# Nanobody design against a DUF305 domain-containing protein

The target is a DUF305 domain-containing protein from Falsirhodobacter sp. alg1.

Target sequence: MLIKKTTLAAVMTVLVASPVVAQSSMEHSGHMQGSMADHMDVMQTMMHSMDHLPSTGNADADFLLMMIPHHQSAIDMAKVELEQGEDPETREMAEKIISAQQDEITGMKAMLDRLGFEAPE

Starting nanobody, numbered sequentially along the chain: QVQLVESGGGLVQAGGSLRLSCAASGFTSDYYVVYWYRQAPGKEREWVAAISMRGGITRYADSVKGRFTISRDNAKNTVYLQMNSLKPEDTAVYYCNVIDLSGPYSINKYWGQGTQVTVSA

Co-folded model of the target and the binder:
């Protein structure tokens, strides 16, 4: 019955410190605000995915394994634009990017299957 | 299937207000964006406002900033467009447009049938 009292103290500490520091830092840095932060998060996700890829000893498979997460990141960045962008022409470009890169990912996964390698998830 | 139903249009005098609704059904997640577009007779369709359902990020065309407010109710999968200080140039058919971002490599686009807004001088 005594464990529940510690939860209130932790919540209070986290709520007070985090919002003030984050807000102040983001207001003074162009790189840390708005959609640019979301694009950087997409790039980090891509890099994480690439770090876990095996070296296959097959140049074709290595290329396909690297290009799939590369294309996924472009799709994810285009989705950031669709979610946050105001300019209709830029949003139209984002839609075209998604469509083209989706087709290429589908093809690259099929090539990996034919070569006997498992596509990344 | 995905369905979009716009409502809330009508006839109003200049300076008046209307509230449009876009009720969406058939989505399995909140990873979609709702756009409002409008089209006046003899003119091209133009973007008005947008809201992301996941993040609540709002955007407005310059012509409506300060007069229109977009909002969401995720529990009802409904987006509202509060239109204040209406002008005769706001007269148009208003369309709800949804882009579903939940596919890992793709998007799906949906359009409502539109709701007429008429602002008399």
């Amino acid at each position: 019955m005594l464990i529940k009292k510690t939860t209130l103290a932790a919540v209070m500490t986290v709520l007070v410190a985090s919002p003030v520091v984050a807000q102040s830092s983001m207001e003074h840095s162009g790189h840390m605000q708005g959609s640019m932060a979301d694009h950087m998060d997409v790039m980090q996700t891509m890099m994480h995915s690439m770090d876990h890829l095996p070296s296959t000893g097959n140049a074709d498979a290595d290329f396909l394994l690297m290009m799939i997460p590369h294309h996924q990141s472009a799709i994810d960045m285009a989705k950031v634009e669709l979610e946050q962008g105001e300019d209709p022409e830029t949003r139209e470009m984002a839609e075209k990017i998604i469509s083209a890169q989706q087709d290429e990912i589908t093809g690259m996964k099929a090539m990996l299957d034919r070569l006997g390698f498992e596509a990344p998830e | 299937q995905v369905q979009l139903v716009e409502s809330g249009g009508g006839l109003v005098q200049a300076g008046g207000s209307l509230r449009l609704s876009c009720a969406a059904s058939g989505f399995t997640s909140d990873y979609y964006v709702v756009y409002w577009y409008r089209q006046a007779p003899g003119k091209e369709r133009e973007w008005v406002a947008a809201i992301s359902m996941r993040g609540g990020i709002t955007r407005y065309a310059d012509s409506v900033k300060g007069r229109f407010t977009i909002s969401r109710d995720n529990a009802k999968n409904t987006v509202y467009l509060q239109m204040n200080s209406l002008k005769p140039e706001d007269t148009a058919v208003y369309y709800c447009n949804v882009i579903d971002l939940s596919g890992p490599y793709s998007i799906n686009k949906y359009w409502g049938q539109g709701t007429q807004v008429t602002v008399s001088a």

All structures and binding outcomes here are computed predictions, and none has been measured in an assay.

## Step 1: Gly55 to Arg

With Gly55 to Arg in CDR2, predicted binding is far better than that of the starting design. The glycine only grazes target Glu83, whereas the arginine forms a salt bridge with target Asp38, and binder Ser52 gains a hydrogen bond to Glu83. A long, positive side chain appears to suit this acidic patch. The variant becomes the running best.

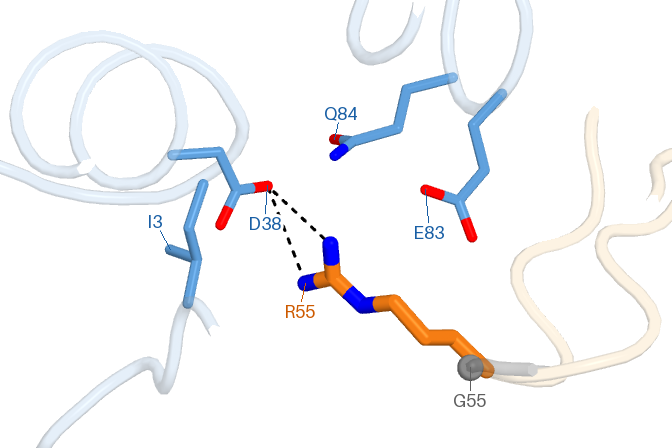
Gly55 to Arg near target Asp38, Glu83 and Gln84, with the old side chain gray, the new one orange and target residues blue. The close-ups each come from a single predicted structure, whose polar contacts are dashed; the text goes by what most predictions agree on, which may be fewer bonds.

## Step 2: Gly103 to Val

Gly103 to Val in CDR3 brings a large decrease in predicted binding. The glycine backbone hydrogen-bonds to target Lys79, and with valine the binder has no reliable placement. A branched side chain may crowd the site or forbid a bend that glycine allows. Gly103 stays.

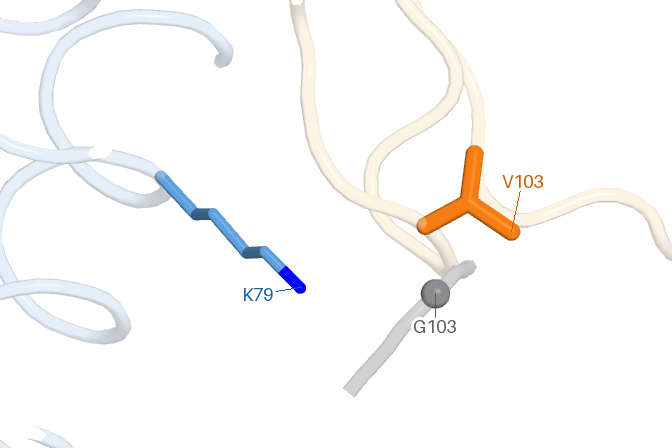
Gly103 to Val, laid onto the earlier pose, with target Lys79.

## Step 3: Tyr35 to Phe

Introduced into CDR1, Tyr35 to Phe lowers the predicted affinity. Both rings rest against target Arg91, but phenylalanine lacks the hydroxyl that bonds to the backbone of target Leu82, which probably accounts for the loss. Binder Ser52 and Arg54 also lose their bonds to target Glu83, while binder Ser106 gains a backbone bond to target Lys79. Tyr35 stays.

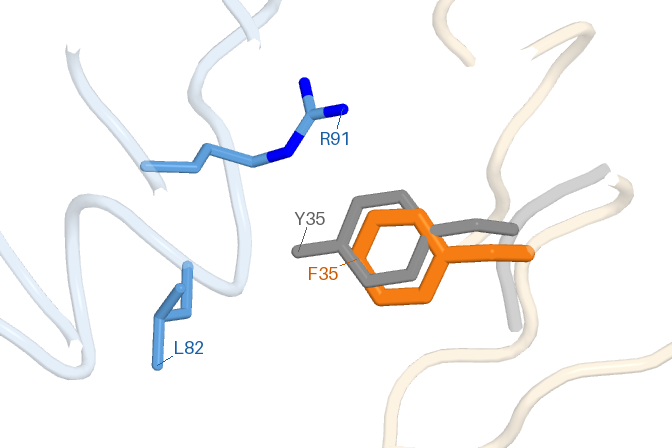
Tyr35 to Phe beside target Leu82 and Arg91.

## Step 4: Arg54 to Tyr

With Arg54 to Tyr in CDR2, the modelled interface is worse than that of the running best. The arginine forms a salt bridge with target Glu83, while the neutral tyrosine finds no lasting contact. Binder Arg55 picks up Glu83, but apparently does not make up for the missing charge. The replacement is dropped.

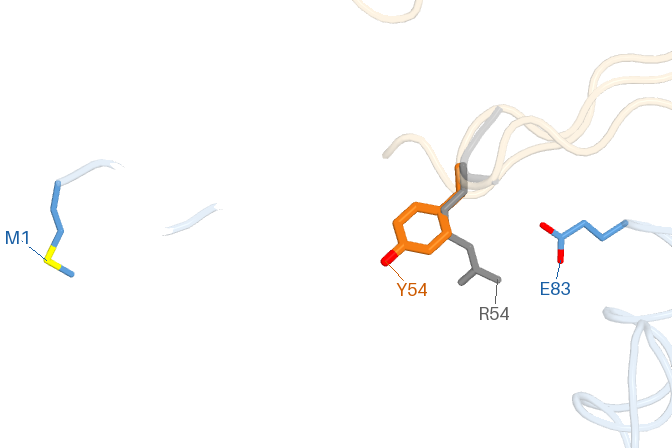
Arg54 to Tyr with target Met1 and Glu83.

## Step 5: Arg55 to Thr, Tyr105 to Gln, Ile107 to Thr

Together, Arg55 to Thr in CDR2 and Tyr105 to Gln and Ile107 to Thr in CDR3 decrease predicted binding. Thr55 gives up the salt bridge to target Asp38. Gln105 lies against target Gln102 and Ile105, without the tyrosine's contact with target Gln72 or its hydrogen bond to target Lys109. Of target Leu82, Glu95 and Ile98, Thr107 retains only the last, and binder Ile99 takes up the other two. The loss cannot be assigned to one replacement, and none is kept.

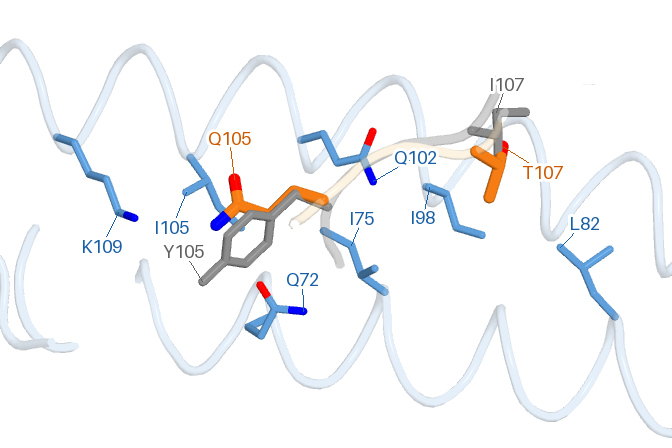
Tyr105 to Gln and Ile107 to Thr among target Gln72, Leu82, Ile98, Ile105 and Lys109.

## Step 6: Tyr35 to Ile, Leu101 to Tyr, Ile107 to Met

Combining Tyr35 to Ile in CDR1 with Leu101 to Tyr and Ile107 to Met in CDR3 severely compromises the predicted affinity. No dependable binding mode emerges. All three original residues touch target Leu82, so changing them at once may dismantle the fit around it. All three are retained.

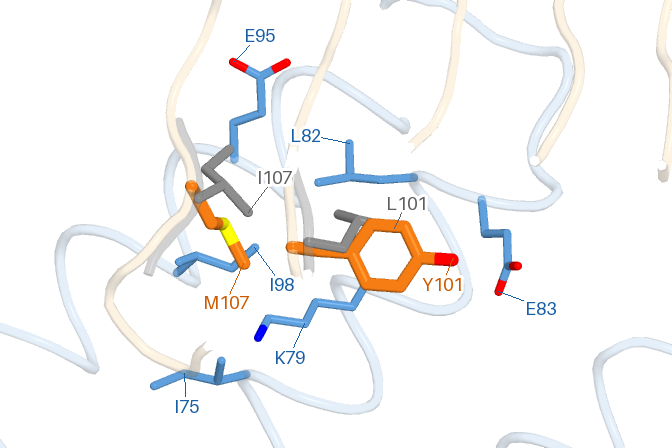
Leu101 to Tyr and Ile107 to Met, laid onto the earlier pose, near target Lys79, Leu82, Glu95 and Ile98.

## Step 7: Tyr31 to Ser

With Tyr31 to Ser in CDR1, binding is likely worse than that of the running best. The tyrosine only brushes target Lys79 and Glu83, and serine makes no consistent contact. The salt bridge to Glu83 passes from binder Arg54 to Arg55. These small shifts do not clearly explain the result. Tyr31 stays.

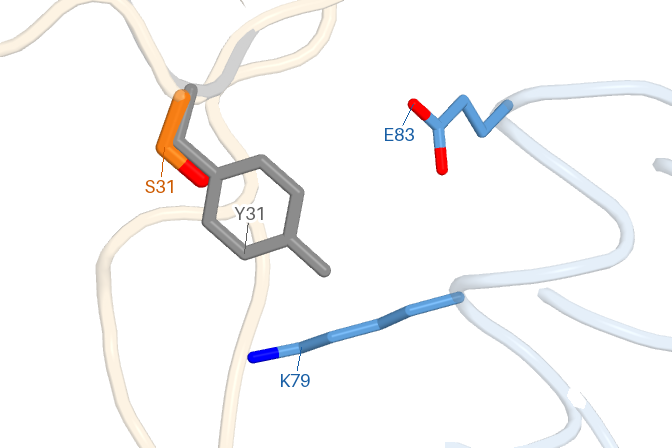
Tyr31 to Ser near target Lys79 and Glu83.

## Step 8: Pro104 to Gln

Pro104 to Gln in CDR3 increases predicted binding. Both residues bond to target Gln72 through their backbone, so the gains lie nearby: binder Tyr105 now leans on target Lys109, and the backbone of binder Ser106 bonds to target Lys79. Removing the rigid proline may let the loop settle more closely. This is the new running best.

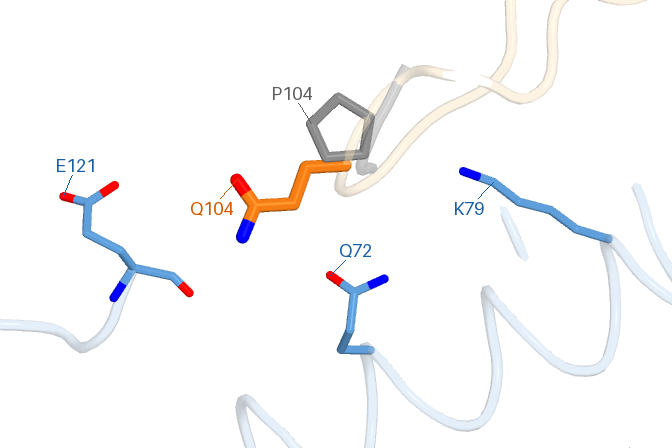
Pro104 to Gln with target Gln72, Lys79 and Glu121.

## Step 9: Ile57 to Phe

Introduced into CDR2, Ile57 to Phe leaves the predicted affinity about the same. Isoleucine lies against target Gln84, and the larger ring also covers target Glu83, but binder Ser52 loses its hydrogen bond to that glutamate. The two effects may cancel. The running best is unchanged.

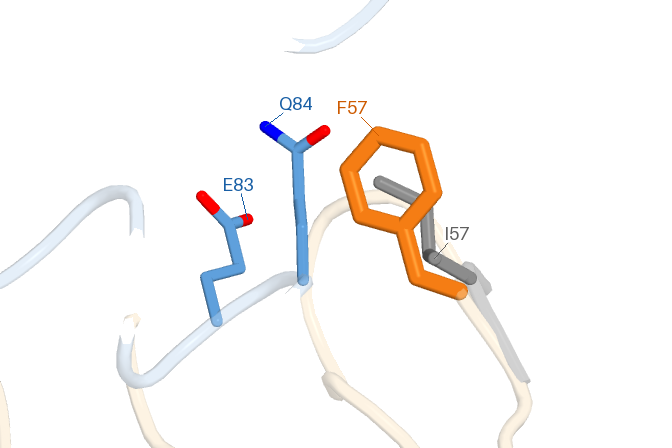
Ile57 to Phe beside target Glu83 and Gln84.

## Step 10: Tyr35 to Pro

With Tyr35 to Pro in CDR1, the modelled interface is far worse than that of the running best. Proline loses the bond to the backbone of target Leu82 and scarcely reaches target Arg91. Binder Leu101 also leaves Leu82, although binder Ile57 gains contact with target Glu83. The penalty exceeds that of phenylalanine, suggesting that the ring matters as well as the hydroxyl; proline may also distort the strand. Tyr35 stays.

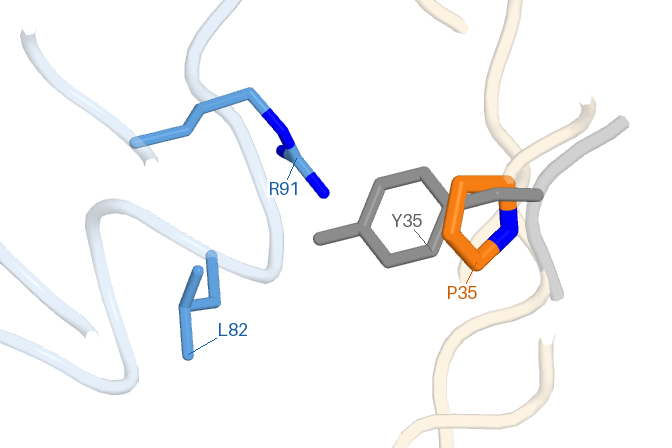
Tyr35 to Pro beside target Leu82 and Arg91.

## Step 11: Tyr105 to Ser

Tyr105 to Ser in CDR3 makes essentially no change to predicted binding. The tyrosine touches target Gln72, Ile75, Ile105 and Lys109, and hydrogen-bonds to the last. Serine trades all this for a hydrogen bond to Gln72, while a backbone bond to target Lys79 shifts from binder Ser106 to Gln104. The ring seems dispensable despite its many contacts. With no gain, the replacement is not adopted.

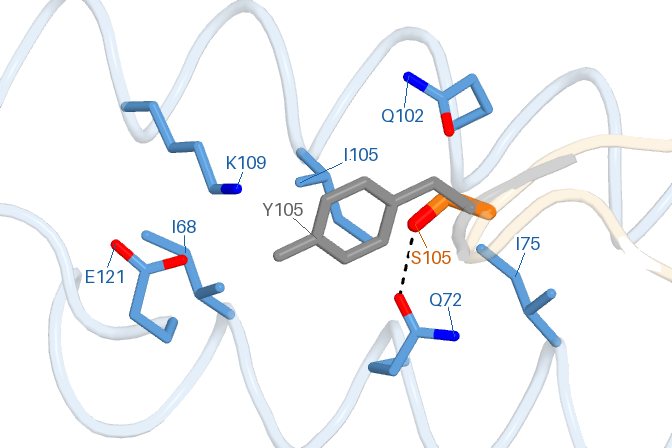
Tyr105 to Ser among target Gln72, Ile75, Ile105 and Lys109.

## Step 12: Ser106 to Asn

Introduced into CDR3, Ser106 to Asn roughly conserves the predicted affinity. Either residue bonds to target Lys79 through its backbone, which may be why the side chain matters little. Binder Tyr105 stops packing against target Lys109 at no evident cost. Ser106 stays.

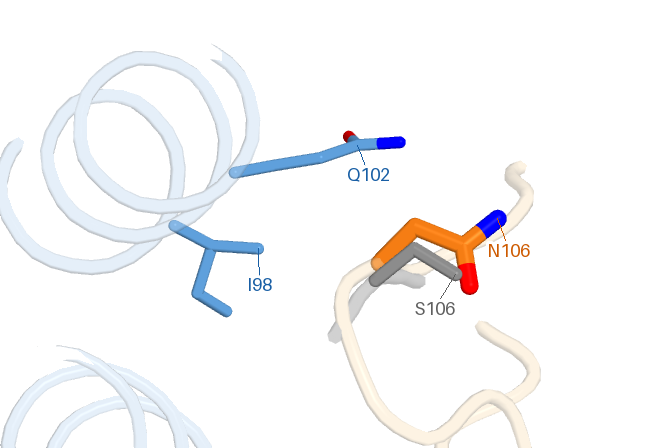
Ser106 to Asn near target Ile98 and Gln102.

## Step 13: Ile107 to Val

With Ile107 to Val in CDR3, predicted binding is far worse than that of the running best. Isoleucine spans target Leu82, Glu95 and Ile98. Valine, one carbon smaller, touches target Lys79 and Ile98 instead, and binder Ser106 loses its backbone bond to Lys79. Threonine in step 5 also loses Leu82 and Glu95, so the site seems to need isoleucine's reach. Ile107 stays.

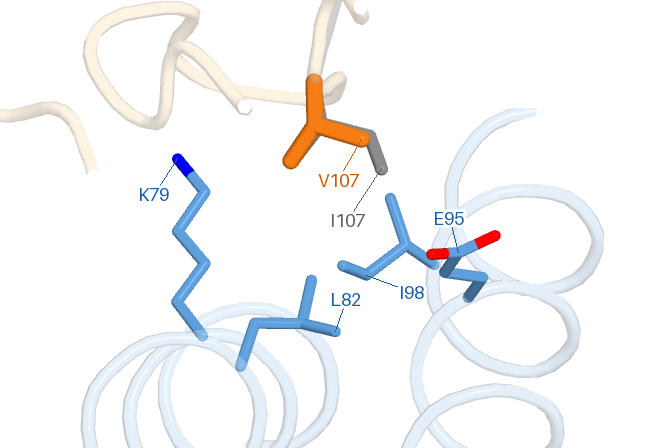
Ile107 to Val among target Lys79, Leu82, Glu95 and Ile98.

## Step 14: Ile57 to Thr, Leu101 to Tyr, Tyr105 to Lys

Ile57 to Thr in CDR2, with Leu101 to Tyr and Tyr105 to Lys in CDR3, sharply decreases predicted binding. The complex has no trustworthy pose. Leu101 ordinarily nestles against target Lys79 and Leu82, and its backbone bonds to Lys79. Tyrosine there is shared with step 6 and may be too bulky, but it is never tested alone. None of the three is kept.

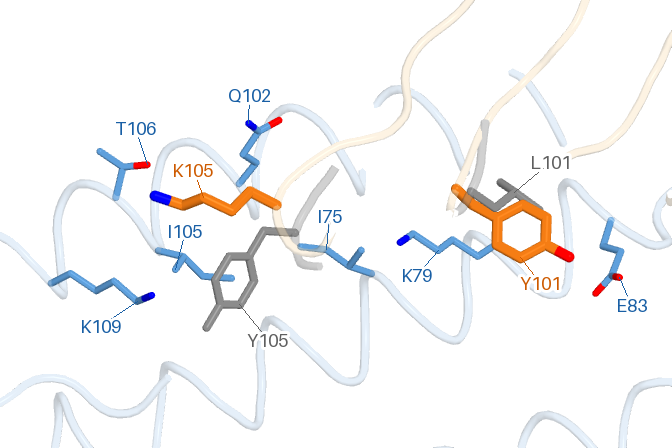
Leu101 to Tyr and Tyr105 to Lys, laid onto the earlier pose, near target Ile75, Lys79, Ile105 and Lys109.

## Step 15: Arg59 to His, Tyr105 to Leu, Ser106 to Pro

Introduced together, Arg59 to His in CDR2 and Tyr105 to Leu and Ser106 to Pro in CDR3 greatly weaken the predicted affinity. The binder cannot be placed with confidence. Arg59 normally lies along target Gln84, Gly85 and Glu86 and bonds to the Gln84 backbone. The shorter histidine may miss this stretch, or proline may disturb the backbone at 106 that bonds to target Lys79. The set is dropped.

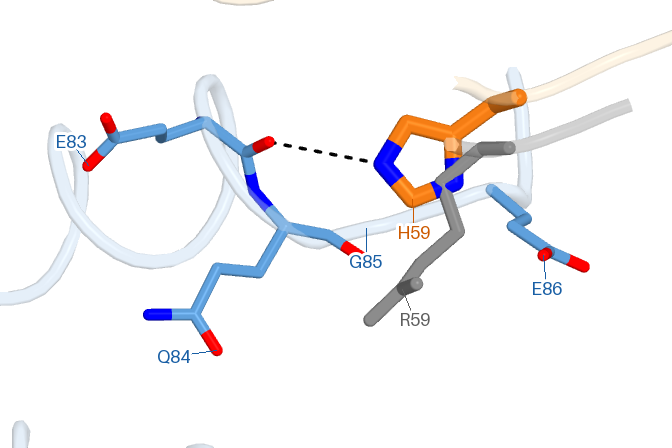
Arg59 to His beside target Glu83, Gln84, Gly85 and Glu86.

## Step 16: Ile57 to Phe, Gln104 to Lys, Tyr105 to Arg

With Ile57 to Phe in CDR2 and Gln104 to Lys and Tyr105 to Arg in CDR3, predicted binding is better than that of the running best. Phe57 again covers target Glu83 and Gln84. Lys104 keeps the backbone bond to target Gln72 and adds packing there. Arg105 hydrogen-bonds to Gln72 and rests on target Ile75 and Ile105. Both basic residues also bond to the backbone of target Glu121, at the end of the chain.

These gains apparently outweigh the like charges of Arg105 and target Lys109, and the lost contacts of binder Ser52, Ser106 and Ile107 with target Glu83, Lys79 and Ile98, respectively. Phe57 alone is neutral in step 9, which points toward the CDR3 pair without isolating either member. All three are kept.

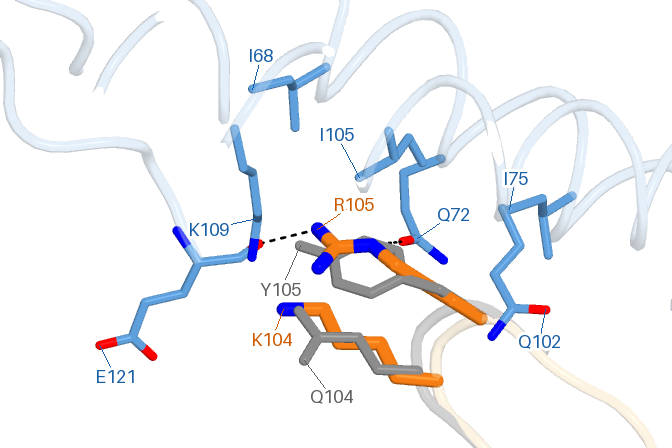
Gln104 to Lys and Tyr105 to Arg among target Gln72, Ile75, Ile105, Lys109 and Glu121.

## What the target wants from a binder

The best design overall comes from step 16 and differs from the start by Gly55 to Arg, Ile57 to Phe, Pro104 to Lys and Tyr105 to Arg. Its interface is modelled with confidence, and its predicted binding is far better than the starting design's.

Final sequence: QVQLVESGGGLVQAGGSLRLSCAASGFTSDYYVVYWYRQAPGKEREWVAAISMRRGFTRYADSVKGRFTISRDNAKNTVYLQMNSLKPEDTAVYYCNVIDLSGKRSINKYWGQGTQVTVSA

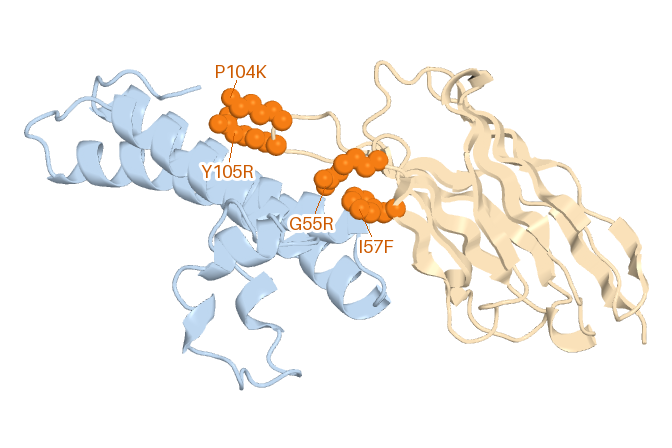
The final complex, with the target pale blue, the binder pale orange and side chains that differ from the start as orange spheres.

The predictions favor positive charge in CDR2, facing target Asp38 and Glu83: Arg55 gives the largest single gain, and arginine outperforms tyrosine at 54. Around target Leu82 they favor a close fit, with the ring and hydroxyl of binder Tyr35 and the full length of binder Ile107. Beside target Lys79 they favor glycine at 103 and, less certainly, leucine at 101.

Binder Trp47 and Arg59 lie along the target loop around Glu86, and binder Lys65 and Lys109 form salt bridges with target Glu86 and Glu95, respectively, though none is tested alone. Binder positions 57, 105 and 106 tolerate some variation, and long polar or basic residues appear to suit 104 and 105, near target Gln72 and Glu121.

The predictions argue against removing the CDR2 arginines, shrinking Tyr31 or Ile107, replacing Tyr35, or putting a branched side chain at 103.